Nanobody design against a BRCT domain-containing protein from Enterococcus cecorum

The site on this target, a BRCT domain-containing protein from Enterococcus cecorum, mixes two kinds of chemistry. Across its helices and neighbouring loops, oily methionine, leucine and phenylalanine side chains lie among acids, bases and amides. A binder has to cover the nonpolar surface while giving any polar group it takes out of water a new partner.

The target sequence, which may be one domain of the protein: MKQKYFVLTGRLNTMKREEAVRFIQEHGGIVQSMVTEKTDYLIVGSFQVNLFNQQHLSRKRKMANKLVEAGCEIHIINEEQLLSWMNDIGTA

The starting binder, a nanobody of 114 residues: DVQLQESGGGLVQAGGSLRLSCAASGSVSSFSNLGWWRQAPGKEREFVARIDSDGETDLADSVKGRFTISIDSAENTLALQMNRLKPEDTAVYYCFALSRAVYWGQGTQVTVSS

Predicted structure:
Amino acid sequence: MKQKYFVLTGRLNTMKREEAVRFIQEHGGIVQSMVTEKTDYLIVGSFQVNLFNQQHLSRKRKMANKLVEAGCEIHIINEEQLLSWMNDIGTA
Amino acid sequence: DVQLQESGGGLVQAGGSLRLSCAASGSVSSFSNLGWWRQAPGKEREFVARIDSDGETDLADSVKGRFTISIDSAENTLALQMNRLKPEDTAVYYCFALSRAVYWGQGTQVTVSS
């Protein structure tokens, strides 16, 4: 995570948002409030499941998709992928 | 390093019950979050249940009213009581613990036959 830029969107089931932010920061990551060309990772949590939420992609997800189409290297990861990374750090 | 060991999986008929346990190498009270994820064949892992250090619980909608998560302080274990099991609950169940990092168990198979 060192020197990487992170954006979070949606709800994490495994931990509170502030716990994830703290973990990222403690491992040298930088948490941003919005997606930019500097963003390395967009972490997508769950949204309340209904038709309304499915039709409203997060503004962060839409911006990340636009920047990827423009050639930026943004990795979109889900909660399980974040947890796997946090596990790898804990066992390294 | 934290080690987690699951037990209690097995084969059960639909409508039956199972109780999963997860033993930790450290005190279960030292973790900020404990819980379970599961993975059915050919599917992504999905969240099942979490209990935090305040004793607050959260369960996936698909298991609410059927599953209960708890901590057994006397045995130093995390437990998942699974009632009214359905074939769609068939999966490998993974225990997790959160402290300085996320730790996972090896998984235990739960198979629910109709």

Every structure and outcome here is computed, and none comes from measurement. Residues are numbered sequentially along each chain, without an antibody numbering scheme. All substitutions are in the binder's three variable loops, CDR1 to CDR3. Each trial is compared with the working design, the best so far. Initially this is the starting nanobody, which has no reliable placement on the target.

In trial 1, N33R in CDR1 and Y103K in CDR3 make predicted binding weaker. Both add positive charge, but the binder still finds no settled position, so no contacts explain the decline.

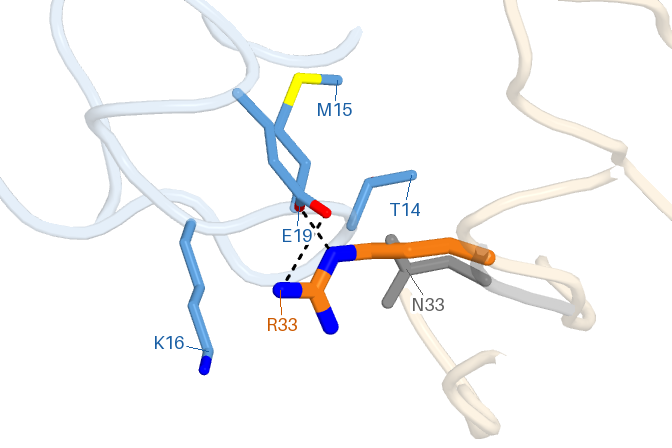
N33R is shown with target Thr14, Met15, Lys16 and Glu19, the old side chain in gray, the new one in orange and the target residues in blue. Here and below, any dashes link polar atoms that lie close in one sampled model; some don't hold up in repeat predictions, and the text doesn't count them.

If the binder takes on R50F and D58E in CDR2, as in trial 2, its predicted engagement is impaired. An aromatic ring replaces a positive charge and an acid lengthens, while the placement stays uncertain.

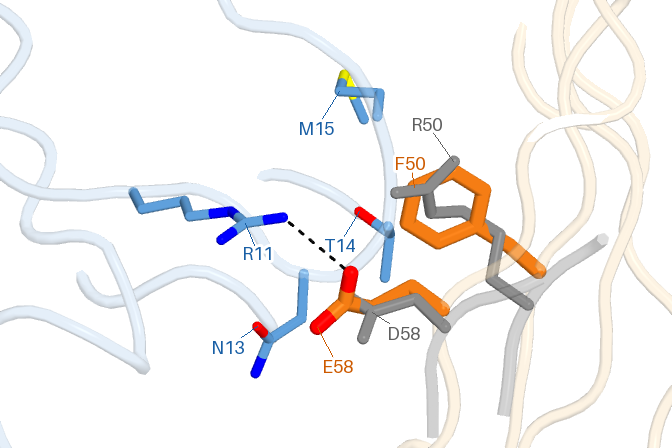
R50F and D58E are shown with target Arg11, Asn13, Thr14 and Met15.

Should S32A in CDR1 be made with D58E, as in trial 3, recognition is expected to continue about unaltered. Binder Glu58 forms a salt bridge with target Arg11, and binder Ala32 grazes target Glu19. These contacts bring no clear advantage, and the pair is dropped.

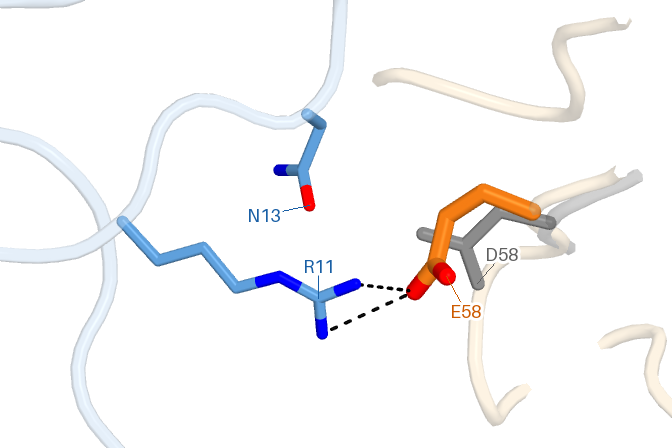
D58E is shown with target Arg11 and Asn13.

For N33V and A101H in trial 4, the computed verdict is worsened binding. CDR1 trades an amide for a branched hydrocarbon and CDR3 gains an imidazole, with no dependable complex to interpret.

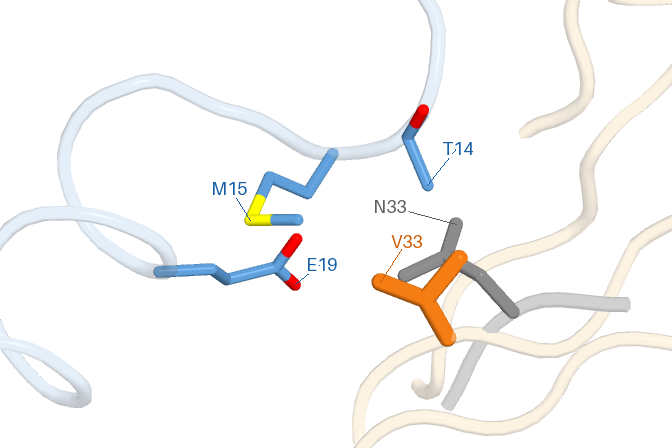
N33V is shown with target Thr14, Met15 and Glu19.

Swapping in S32D and R50N in trial 5 leaves a weaker predicted binder. Both shift the net charge toward negative, and the binding position remains unresolved. The starting nanobody is still the working design.

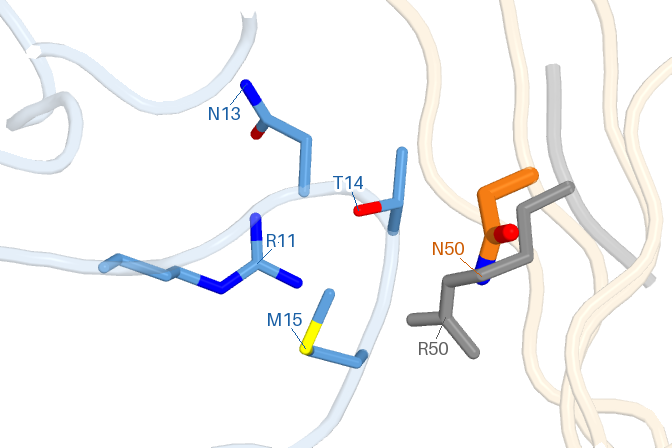
R50N is shown with target Arg11, Asn13, Thr14 and Met15.

In trial 6, the binder bearing S32R and R100Y is predicted to stick far better than the working design. It now adopts a defined position. In CDR1, Arg32 forms a salt bridge with target Glu26 and lies against target Arg22, despite their like charges. In CDR3, Tyr100 rests on target His27 and Ile89, and its backbone hydrogen-bonds to that histidine. Arginine's reach and tyrosine's broad ring plausibly anchor both loops on the target's helices, though their contributions cannot be separated. Both carry forward.

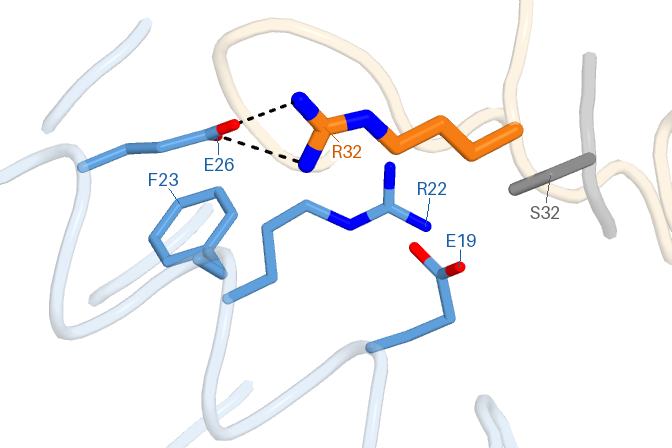
S32R is shown with target Glu19, Arg22, Phe23 and Glu26.

In trial 7, D58K and A101N make predicted binding far weaker. Beforehand, binder Asp58 pairs with target Arg11 and binder Ala101 sits against target Ile89. Afterward the binder cannot be placed reliably, which leaves it unclear which change does the damage.

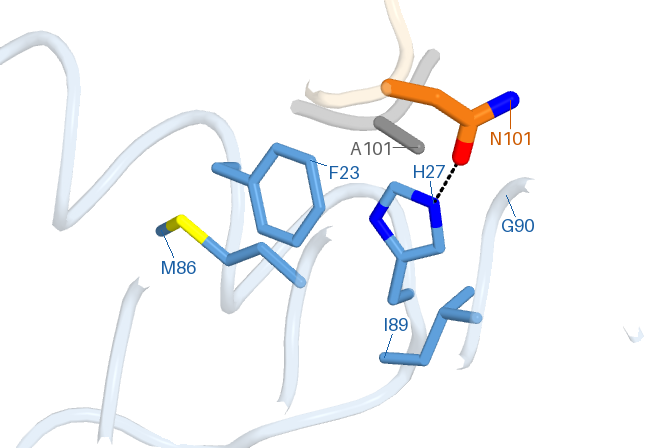
A101N is shown with target Phe23, His27, Met86, Ile89 and Gly90.

If CDR3 takes on F96I and L98F, as in trial 8, modelled engagement is impaired. Binder position 96 exchanges target Thr14 for Leu83, while the larger Phe98 keeps target Met15 and Phe23 and adds Glu19. Binder Asn33 gains contacts, but Arg32 loses target Arg22 and Glu26, and binder Arg50 leaves target Met15. Redistributing bulk seems to shift the binder at the expense of established interactions.

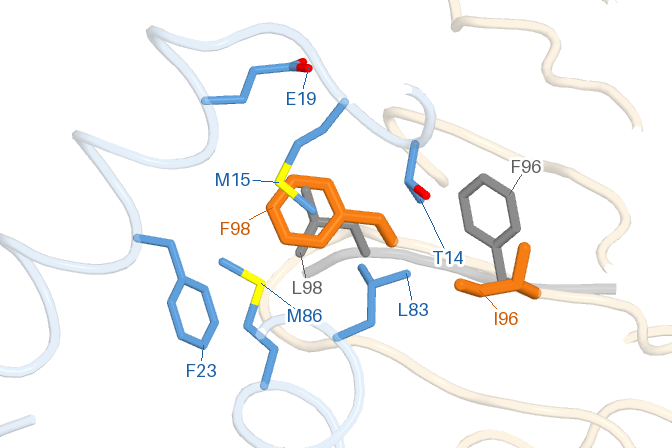
L98F and F96I are shown with target Thr14, Met15, Glu19, Phe23, Leu83 and Met86.

Should R50W and E56Q be made in CDR2, as in trial 9, recognition is expected to deteriorate. Binder Trp50 keeps the hydrogen bond to the backbone of target Asn13 and removes a positive charge near target Arg11, but moves from target Met15 to Thr14 and Lys16. Binder Gln56 offers target Lys16 only a neutral hydrogen bond where glutamate makes a salt bridge. Either the altered packing or the lost charge pairing could be responsible.

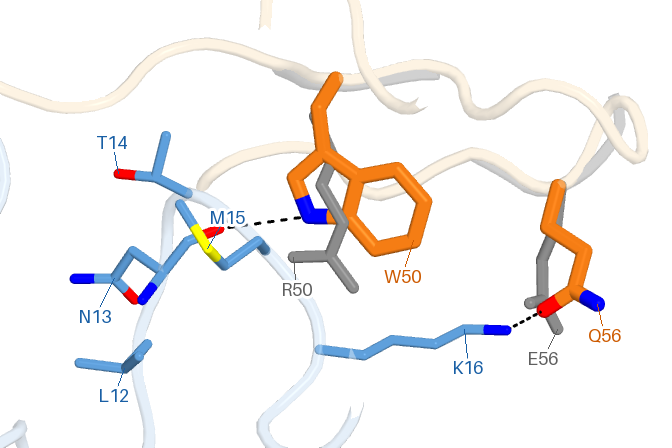
R50W and E56Q are shown with target Asn13, Thr14, Met15 and Lys16.

For A101N and V102F in trial 10, the computed verdict is improved binding. Where binder Ala101 touches target Ile89, Asn101 hydrogen-bonds to target His27 and rests on Gly90. Binder Val102 lies against target Met86 and shares a backbone hydrogen bond with it. Phe102 gives up that bond but spreads across target Thr14, Leu83, Met86 and Asn87, keeping its backbone bond to Asn87.

The wider coverage and new polar contact appear to outweigh losses elsewhere, including the salt bridge from binder Arg45 to target Glu80. Since A101N also features in the trial 7 setback, its value may depend on its partner. Both substitutions carry forward.

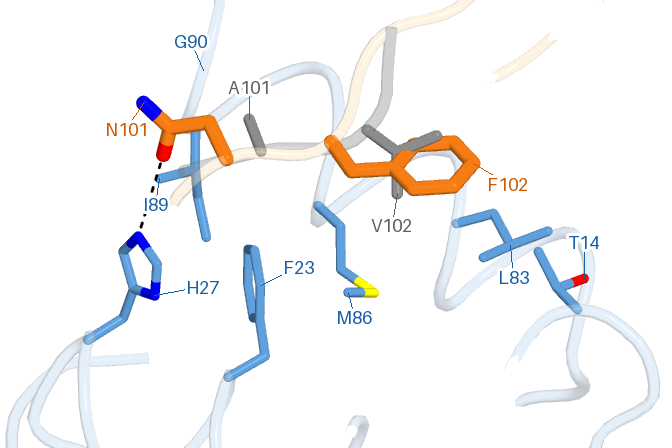
V102F and A101N are shown with target Thr14, His27, Leu83, Met86, Ile89 and Gly90.

Swapping in D58K and Y103F in trial 11 leaves an about equally good predicted binder. Binder position 58 trades its salt bridge with target Arg11 for a hydrogen bond to target Asn13. Either ring at binder position 103 only brushes target Asn87 and Gly90, suggesting that the hydroxyl matters little. Neither change is kept.

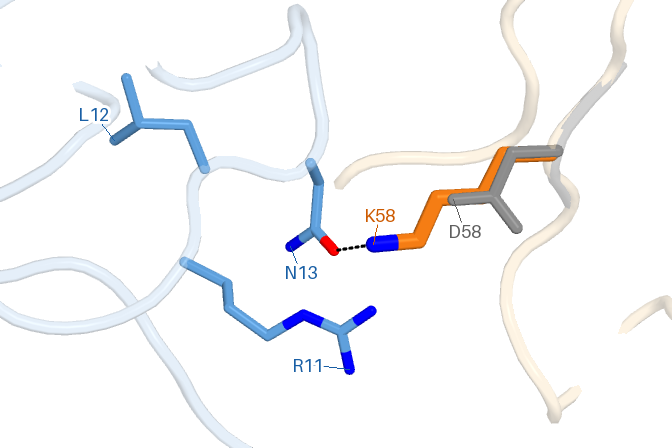
D58K is shown with target Arg11, Leu12 and Asn13.

In trial 12, the binder bearing D54G and D58K is predicted to stick about as well as the working design. Position 54 in CDR2 makes no lasting contact either way, and Lys58 again reaches target Asn13. The salt bridge to target Arg11 looks dispensable here, and the working design stands.

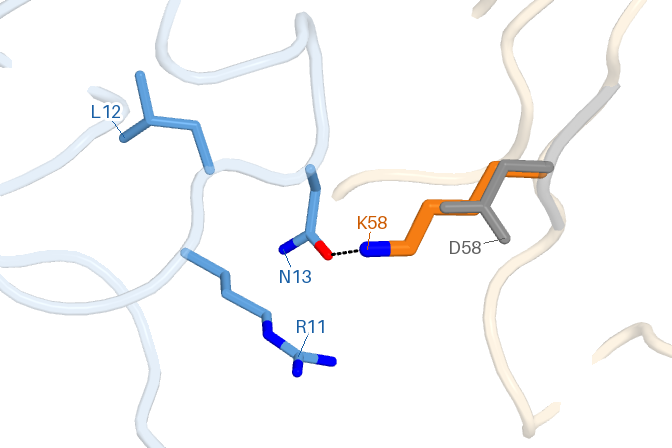
D58K is shown beside target Arg11, Leu12 and Asn13.

In trial 13, D58K and S99T make predicted binding stronger. Binder Lys58 makes the same exchange as before, and neither serine nor threonine at position 99 steadily touches the target. Elsewhere, binder Asn33 gains a hydrogen bond to target Glu19. The branched threonine may help shape CDR3, but it is not tested alone, and direct contacts do not explain the gain. Both carry forward.

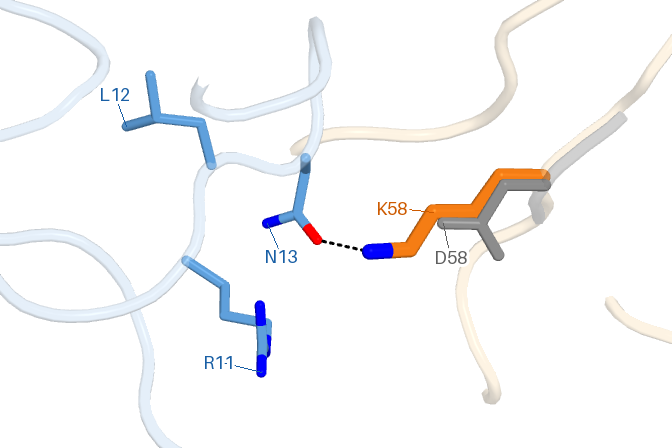
D58K is shown alongside target Arg11, Leu12 and Asn13.

If the binder takes on K58R and Y100V, as in trial 14, its predicted engagement is impaired. Binder Arg58 touches target Asn13 without lysine's hydrogen bond and brings its charge near target Arg11. Binder Tyr100 lies on target Glu26 and His27 and bonds to the Glu26 backbone, whereas the short valine only skims this helix. Repulsion and lost coverage are both plausible costs.

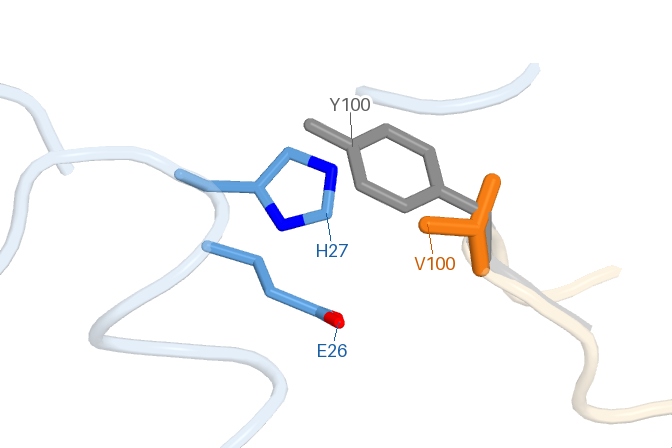
Y100V is shown with target Glu26 and His27.

Should Y100P and F102V be made, as in trial 15, recognition is expected to deteriorate sharply. The complex loses its defined arrangement. The pair removes the rings covering target Glu26 and His27 and the patch around target Leu83 and Met86. Proline also restricts the backbone and may distort CDR3. Valine at 102 supports a defined complex in trial 6, which casts suspicion on proline without isolating it.

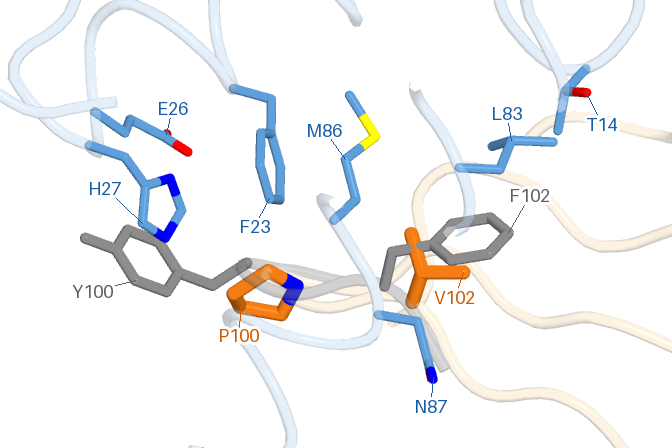
F102V and Y100P are shown with target Thr14, Glu26, His27, Leu83, Met86 and Asn87.

For R50K and Y103S in trial 16, the computed verdict is greatly worsened binding. Binder Lys50 keeps the charge and touches target Asn13 and Thr14, but loses arginine's bond to the Asn13 backbone and its contact with Met15. Binder Ser103 remains marginal to the interface. The salt bridge from binder Glu56 to target Lys16 disappears, as does the backbone bond from binder Phe102 to target Asn87. Arginine's flat, hydrogen-bonding tip may matter more than its charge, or Tyr103 may brace its own loop.

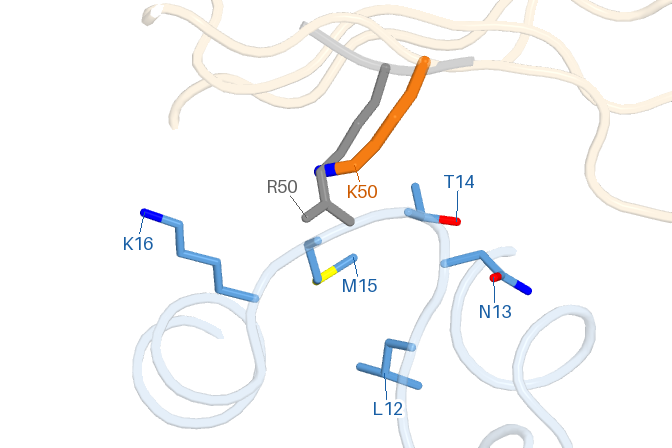
R50K is shown with target Asn13, Thr14, Met15 and Lys16.

Swapping in E56I and N101S in trial 17 leaves a weaker predicted binder. Binder Ile56 cannot pair with target Lys16 and finds no steady alternative. The shorter Ser101 loses asparagine's hydrogen bond to target His27 and scarcely reaches Phe23 and Gly90. A backbone bond from binder Tyr100 to target His27 returns, apparently without making up the difference.

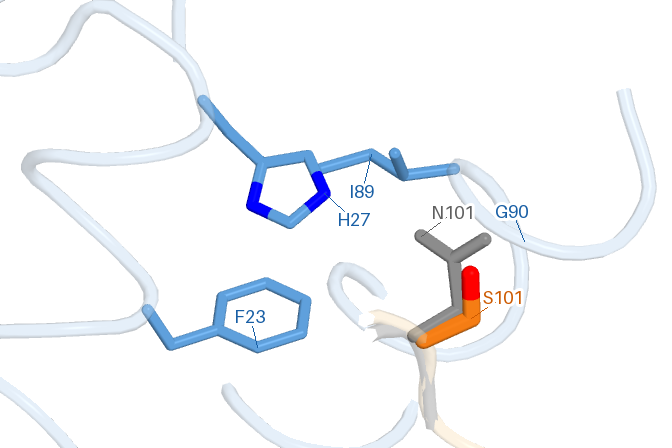
N101S is shown with target Phe23, His27, Ile89 and Gly90.

In trial 18, the binder bearing N33K and R50L is predicted to stick far worse than the working design. Binder Lys33 turns the hydrogen bond with target Glu19 into a salt bridge, but binder Arg32 also turns to Glu19, abandoning target Arg22 and Glu26. Binder Leu50 retains target Thr14 while losing Met15 and the bond to the Asn13 backbone. The new salt bridges seem a poor exchange for the contacts lost.

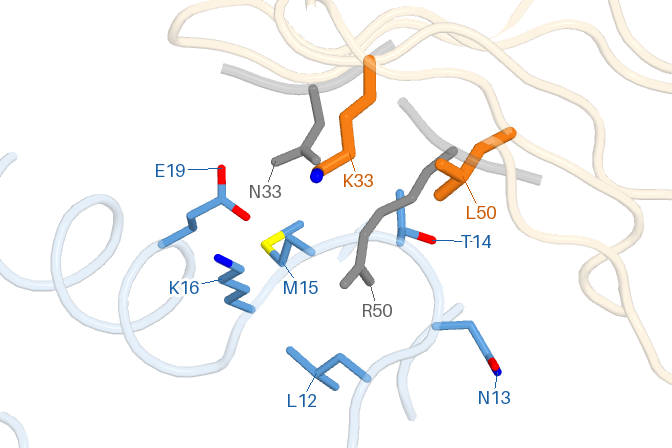
R50L and N33K are shown with target Asn13, Thr14, Met15, Lys16 and Glu19.

The best design overall comes from trial 13 and carries S32R, D58K, S99T, R100Y, A101N and V102F. Its interface is modelled with confidence, and it is predicted to bind far better than the start.

Its sequence: DVQLQESGGGLVQAGGSLRLSCAASGSVSSFRNLGWWRQAPGKEREFVARIDSDGETKLADSVKGRFTISIDSAENTLALQMNRLKPEDTAVYYCFALTYNFYWGQGTQVTVSS

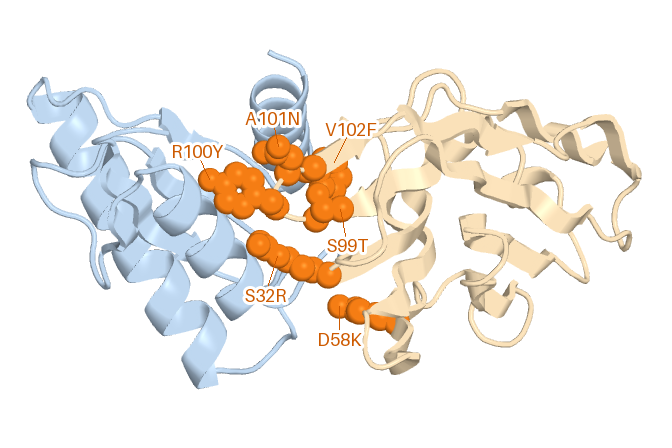
The whole final complex shows the target in pale blue and the binder in pale orange, with side chains that differ from the start as orange spheres.

The predictions favor a binder that covers the target's helices with aromatic and nonpolar side chains. Binder Tyr100 lies over target Glu26 and His27, Phe102 over target Leu83 and Met86, Leu98 against target Met15 and Phe23, and Phe96 against target Thr14. The binder's framework residues Trp37, Phe47 and Trp104 extend that surface. Around it, the favored polar groups have matching reach: binder Arg32 to target Glu26, Asn33 to target Glu19, Arg50 to the backbone of target Asn13, Glu56 to target Lys16, and Asn101 to target His27.

Binder positions 54 and 58 appear more tolerant, 103 accepts phenylalanine, and threonine at 99 may help indirectly. The predictions disfavor replacing binder Arg50, Asn33 or Glu56, shrinking the CDR3 aromatics, and making changes that draw Arg32 away from target Glu26. Because every trial pairs substitutions, each preference at a single position remains an inference.